# Mutating a minibinder against a lipocalin-like protein

The target is a lipocalin-like domain-containing protein from Flavobacteriaceae, and the binder is a 63-residue helical miniprotein.

Target sequence: MKKLLLLLTISLTMSCNDSKYAEAIVGEWECVSWIDTASSKEKCNNNAYFSFKKDMTYTSKVGAQETNGIYKIVDGVLYSTPKDKLEIAVEINTLNADTLSFTMSRSGNEEILTLIKKK

Starting binder: QFTKKQRKIYFKFANRIWDITFRQALDGEASEETDEEYQREREKFERENPEVFREYMRRVRSQ

A model of the two together, with the target as the first chain:
Amino acid sequence: MKKLLLLLTISLTMSCNDSKYAEAIVGEWECVSWIDTASSKEKCNNNAYFSFKKDMTYTSKVGAQETNGIYKIVDGVLYSTPKDKLEIAVEINTLNADTLSFTMSRSGNEEILTLIKKK
Amino acid sequence: QFTKKQRKIYFKFANRIWDITFRQALDGEASEETDEEYQREREKFERENPEVFREYMRRVRSQ
């Protein structure tokens, strides 16, 4: 009972959006659009795949590189820490039941990576 | 405890590493050029924001 009350208190001090994002992000996601706004080139040909689990672990595959680690979502930002590597962060642009998108920046150019949830 | 400015600086660095990581994965395996870019960014960040950098590195080690 005390442990449940402590967890509930912690939940009440967190943003409601963070809780919804943490629930919605669980699952498997595949790239459907990766647009470089400077060139209008589509980059999904190399495949980007993410799997987020309820236990706050994730796996990802981008091109031939596979990664696994832990993640958290804070104030609309996805923080992930690949095993034995530095923490990285990306702003969540959209996250709902079927769509996850990230806003990224490369050399002053904005890129939008959009993934769709696998069924 | 970070100030508002320090939190933005922390996010910008972690987001920069995200972009480097995705470039490595998208273009294949990590390269010597990409590792040098990471090292230059890390050295610049450490020099310009030593307290934020120390906290960034502390979080990696405690995970």

The site is built mostly from target β-strands. The binder lays its first helix along target I88 and A89, setting W18 and F22 against a hydrophobic surface that includes target W34, F50, L78, F102 and M104. Its second and third helices meet the target loop at L86. Every structure and outcome here is a computational prediction, untested by experiment.

## Round 1: D19E + Q24L + L26Q

For D19E + Q24L + L26Q, predicted affinity is about level with the starting design. The longer E19 gains a hydrogen bond to the backbone of target S105. Q26 still rests against target W34 but loses the backbone hydrogen bond to target N46, and position 24 only grazes target Q65 either way. The gain and loss may offset each other, and the starting design stays.

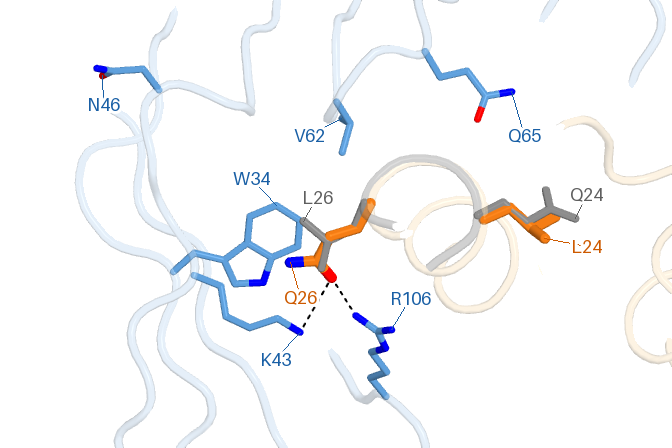
L26Q and Q24L near target W34, N46 and Q65, with old side chains in gray, new ones in orange and target residues in blue. Dashes in these pictures mark polar contacts in a single prediction; the description keeps to bonds found in a majority of the models.

## Round 2: I17L + F22Y

With I17L + F22Y, predicted affinity improves, and both mutations are kept. L17 retains target I88 and also reaches L86. Y22 gives up target W34 and L113, stays against F50 and V62, and hydrogen-bonds to S60 and T67. The pose shifts, adding hydrogen bonds from binder T21 and Y38. Tyrosine plausibly suits a spot where hydrophobic surface meets hydroxyl groups, though either mutation could be responsible.

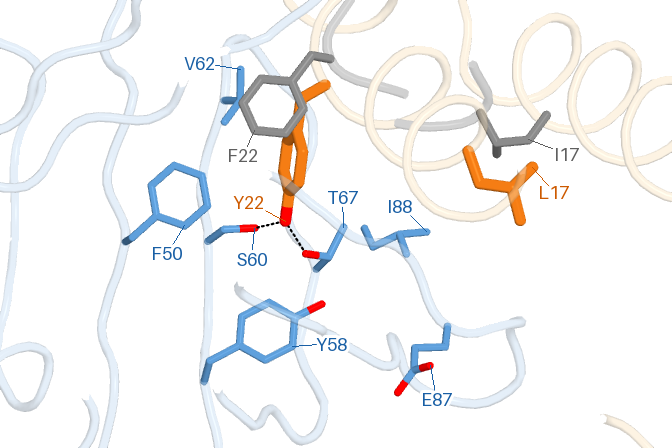
F22Y and I17L with target F50, S60, V62, T67 and I88.

## Round 3: N15L + Y22R + M57R

The N15L + Y22R + M57R complex is predicted to be far weaker than that of the best design so far. No reliable pose emerges, so only the old contacts can guide us. Leucine cannot reproduce the side-chain hydrogen bonding of N15, which engages the backbone of target A89, and arginine replaces a well-seated ring with a charge. M57 was only brushing the target.

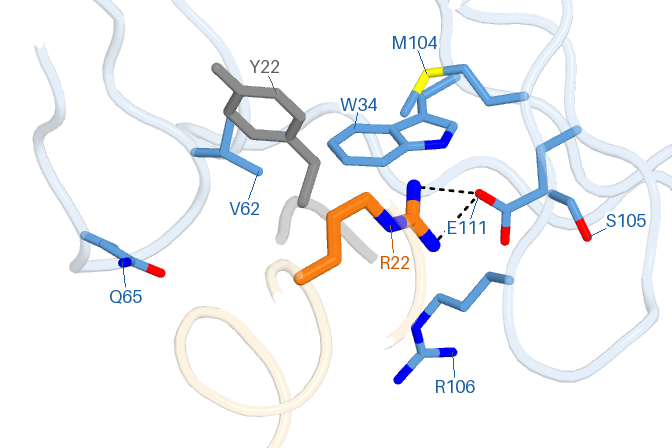
Y22R with target W34, V62, M104 and R106.

## Round 4: L17Y + L26I + R42K

The binder bearing L17Y + L26I + R42K is expected to hold the target much less tightly. Y17 touches the same target residues as leucine, but I26 loses target K43, and K42 lets go of target L86. Binder Y22 also packs less against target S60. These modest changes do not fully explain so large a drop.

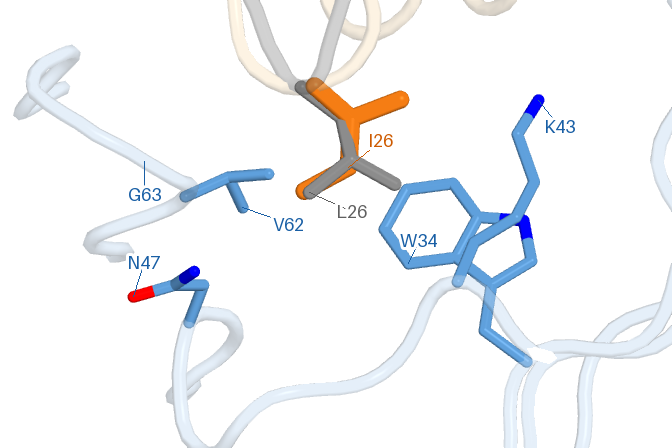
L26I beside target W34, K43 and V62.

## Round 5: A14E + A25L + M57E

A14E + A25L + M57E is a much weaker predicted binder, with no dependable placement on the target. A14 lay against target I88 and A89, close enough for a backbone-to-backbone hydrogen bond with A89. A large, charged glutamate probably fits poorly there. Leucine may also crowd target Q65, which A25 touched, while M57 had little contact to lose.

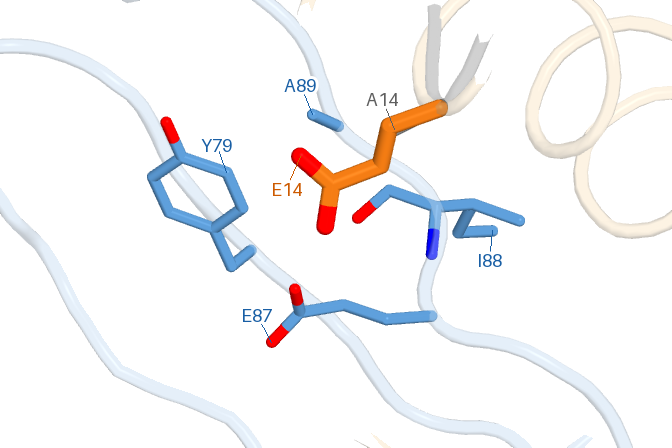
A14E near target Y79, I88 and A89, with the variant laid onto the earlier design's pose.

## Round 6: L17F + A25E + M57I

The L17F + A25E + M57I mutations reduce predicted affinity. F17 keeps target L86 and I88, and position 57 remains marginal. E25 only skims target Q65, where alanine sat snugly, and binder F13 loses target L86. As in round 4, an aromatic ring at 17 finds no new partners.

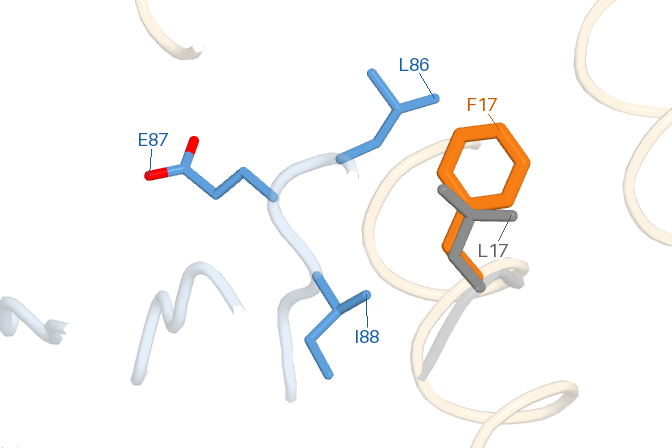
L17F with target L86, E87 and I88.

## Round 7: F13Q + D27N

For F13Q + D27N, predicted affinity falls sharply, and the pose is uncertain. F13 leaned on target L86, and D27 formed a salt bridge with target R106. Asparagine preserves the shape of aspartate but not its charge, while glutamine replaces a hydrophobic ring with a polar group. Either could matter.

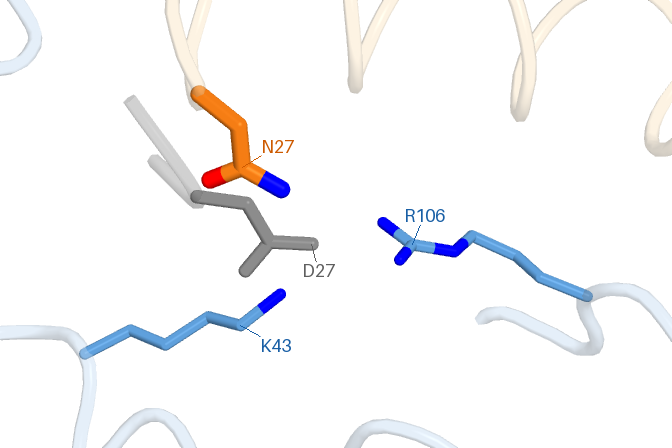
D27N near target K43 and R106.

## Round 8: A14L + L17N + Y22F

With A14L + L17N + Y22F, predicted affinity is greatly diminished. L14 keeps the backbone hydrogen bond and even adds target Y79 and E87, but polar N17 loses target L86 and hardly reaches I88. F22 turns back toward target W34 and L113, without the hydrogen bonds to S60 and T67. Notice that extra contacts at one position need not mean a better fit overall.

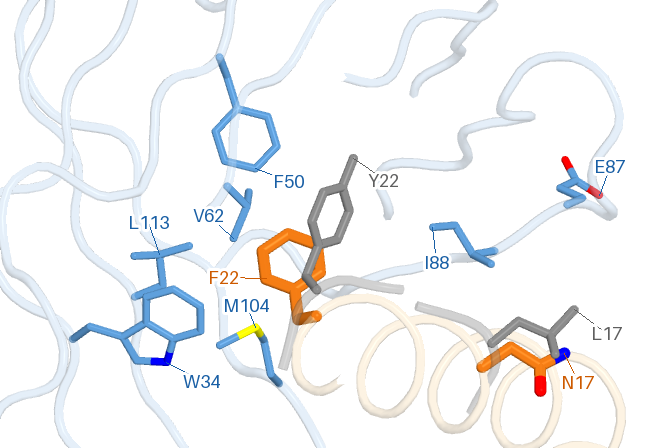
Y22F and L17N with target W34, F50, I88, M104 and L113.

## Round 9: F11P + A14L + Y22F

The F11P + A14L + Y22F complex is modelled as far less tight, and its arrangement is unresolved. Beyond repeating mutations from round 8, it removes the F11 ring from target V77 and A89. Proline has no backbone NH, so it may also distort this stretch of helix.

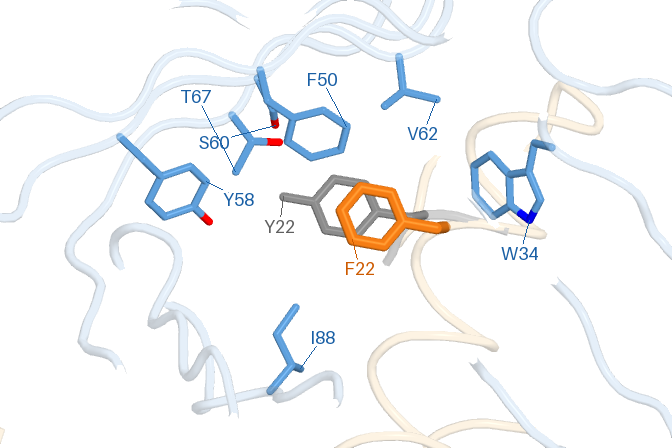
Y22F among target F50, S60, V62 and T67.

## Round 10: F13I + N15R + Q63T

The binder carrying F13I + N15R + Q63T is predicted to engage the target less tightly. I13 no longer reaches target L86, R15 loses the hydrogen bond to the backbone of target A89, and T63 gives up a faint contact. Binder D19 gains hydrogen bonds to target S105, apparently too little to compensate.

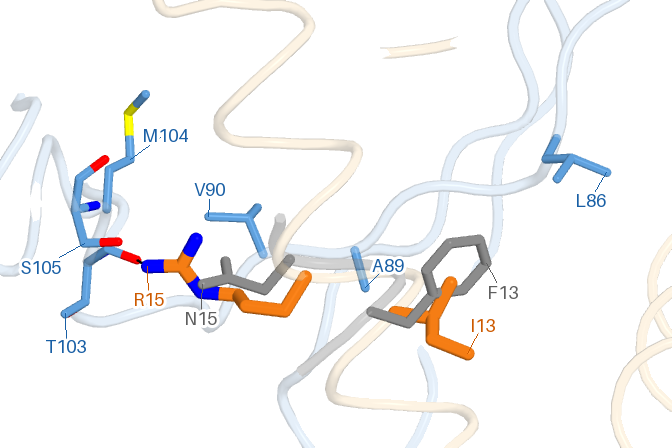
N15R and F13I near target L86, A89 and V90.

## Round 11: A14K + D27S

A14K + D27S is a far poorer binder in the prediction, which cannot place it with confidence. Lysine puts a long, charged chain where A14 hugged the target strand, and serine cannot form the salt bridge with target R106. Both positions have appeared in earlier large losses, but never alone.

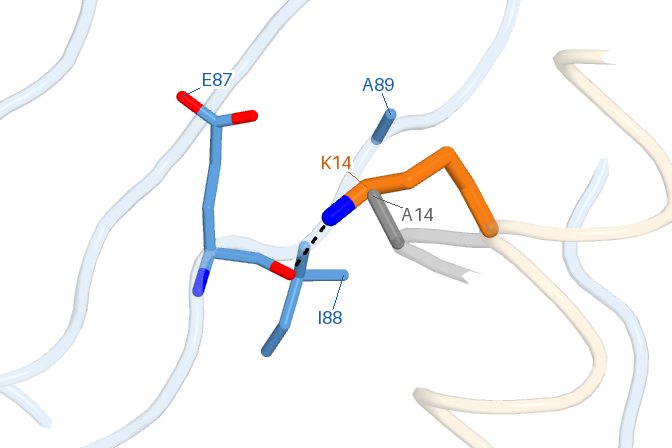
A14K beside target E87, I88 and A89.

## Round 12: R23W + M57F

The R23W + M57F mutations leave predicted affinity about unchanged, and are not kept. R23 sat near target R106, a like charge. W23 removes that repulsion, lies against target K43, R106 and E111, and hydrogen-bonds to E111. However, F57 makes no lasting contact, and binder T21 and Y38 lose their hydrogen bonds, perhaps cancelling the benefit.

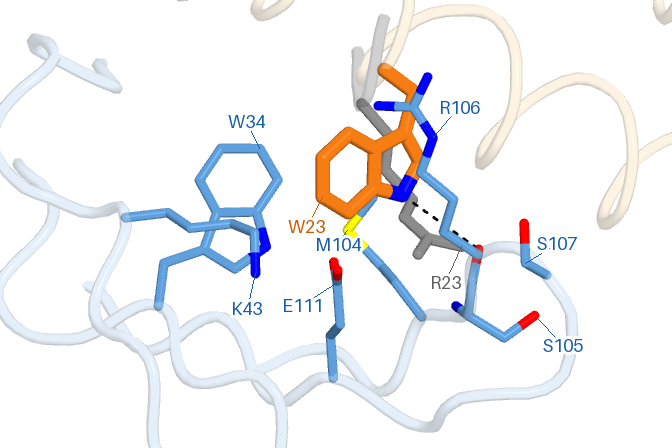
R23W with target K43, R106 and E111.

## Round 13: Y22N + R23E + L26K

For Y22N + R23E + L26K, the prediction is a large loss of affinity, without a trustworthy pose. Glutamate at 23 could in principle complement target R106. But asparagine removes the ring from target F50 and V62, and lysine brings positive charge to where L26 touched target K43. These likely costs would mask any benefit.

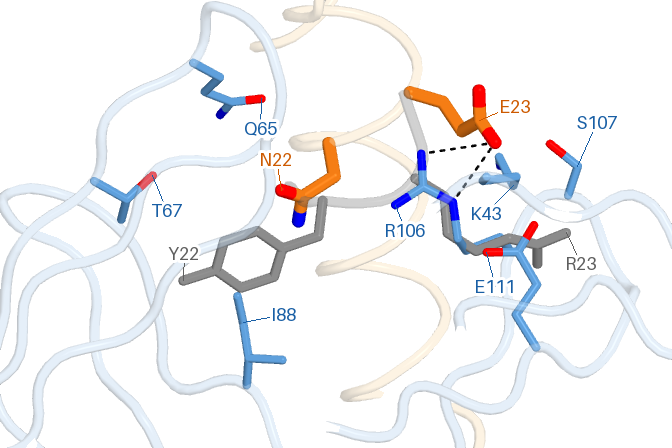
Y22N and R23E near target K43, T67, R106 and E111.

## Round 14: K5E + R23G + A30S

With K5E + R23G + A30S, predicted affinity rises, making this the best design so far. Positions 5 and 30 have no stable target contact before or after, which points to R23G without proving it. G23 removes the like charge and hydrogen-bonds to target R106 through its backbone. Binder D19 now engages target S105, and Q24 meets target R106. Round 12 also removed the charge, without a net gain, so the room glycine leaves may matter too.

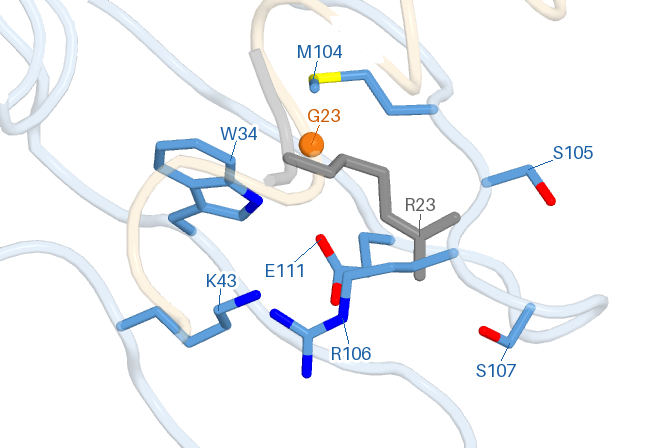
R23G with target S105, R106 and E111.

## Round 15: T21E + Q24G + Y38Q

The T21E + Q24G + Y38Q complex is predicted to be tighter than that of the best design so far, and replaces it. E21 keeps target I88 and adds a salt bridge to K85. Q38 trades its contacts with target L86 for a hydrogen bond to the same lysine. G24 largely releases target R106, and binder Y22 loses its bond to target T67. Pairing with K85 is the likeliest source of the gain.

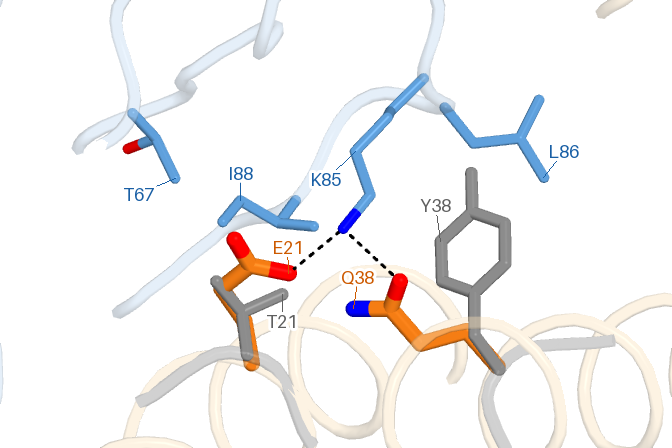
T21E and Y38Q with target T67, K85, L86 and I88.

## Round 16: F13M + D19E + E37D

The binder with F13M + D19E + E37D is expected to bind far less tightly, and has no convincing pose. F13 and E37 had only glancing contacts, whereas D19 lay against target M104 and S105 and hydrogen-bonded to the S105 backbone. A longer chain might spoil that fit, but D19E was tolerated in round 1, in an earlier pose. The cause remains unclear.

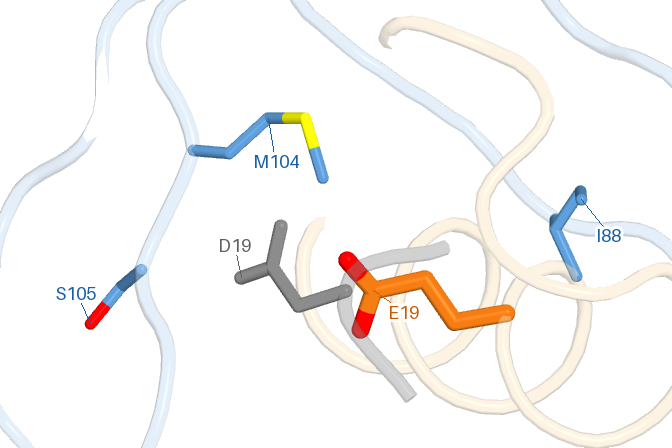
D19E near target M104 and S105, with the variant laid onto the earlier design's pose.

## Round 17: F2L + L26P + S31E

F2L + L26P + S31E is a stronger predicted binder than the best design so far, and is kept. Position 2 stays off the target, and 31 still only grazes target Q65. P26 retains target W34 and K43 and adds V62. It lies near the end of the first helix, where proline may be easier to accommodate than at 11. Binder M57 and Q63 also gain contacts, while Q38 loses its bond to target K85, so the credit cannot go to proline alone.

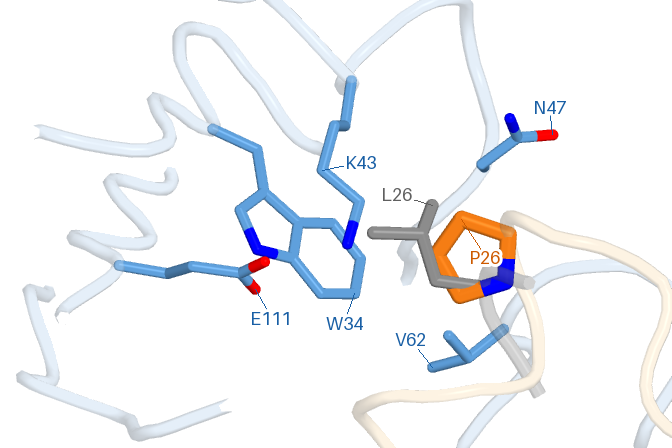
L26P against target W34, K43 and V62.

## The resulting design

The round 17 design is the best overall, carrying the mutations of rounds 2, 14, 15 and 17. Its predicted binding is far better than the starting design's, and its interface is modelled with confidence.

Final binder: QLTKEQRKIYFKFANRLWDIEYGGAPDGESEEETDEEQQREREKFERENPEVFREYMRRVRSQ

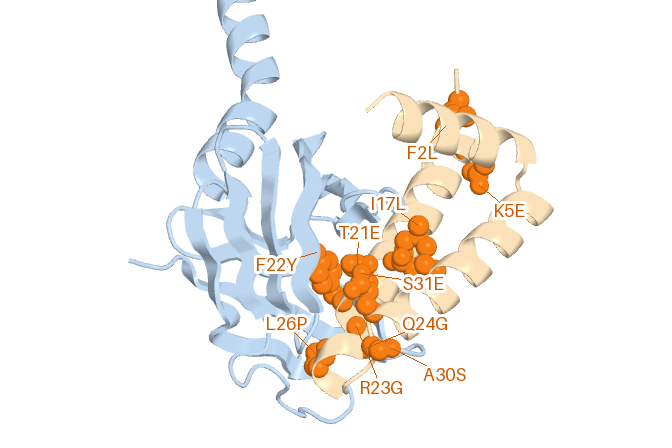
The whole final complex, with the target in pale blue, the binder in pale orange and side chains that differ from the start as orange spheres.

## What this target wants from a binder

The predictions favor a helix with a hydrophobic face running along target I88 and A89. Binder F11 covers target V77 and A89, a small A14 sits close to the strand, and N15 bonds to its backbone. Leucine at 17 spans target L86 and I88. W18, never mutated, lies among target F50, L78, F102 and M104, while tyrosine at 22 combines ring packing with a hydrogen bond to target S60.

Around that core, they favor acidic residues facing basic ones: binder E21 and D35 at target K85, and binder D27 and E29 at target R106. Binder D19 bonds to target S105, glycine at 23 leaves room beside target R106, and proline at 26 fits against target W34. The other helices support the interface at target L86 and E87.

They argue against enlarging A14, replacing N15 or Y22, making 17 aromatic or polar, and neutralizing D27. Every variant that replaced F13 also fared worse, despite its limited contact. Because mutations always came in groups, these are patterns across rounds, and no single substitution has been isolated.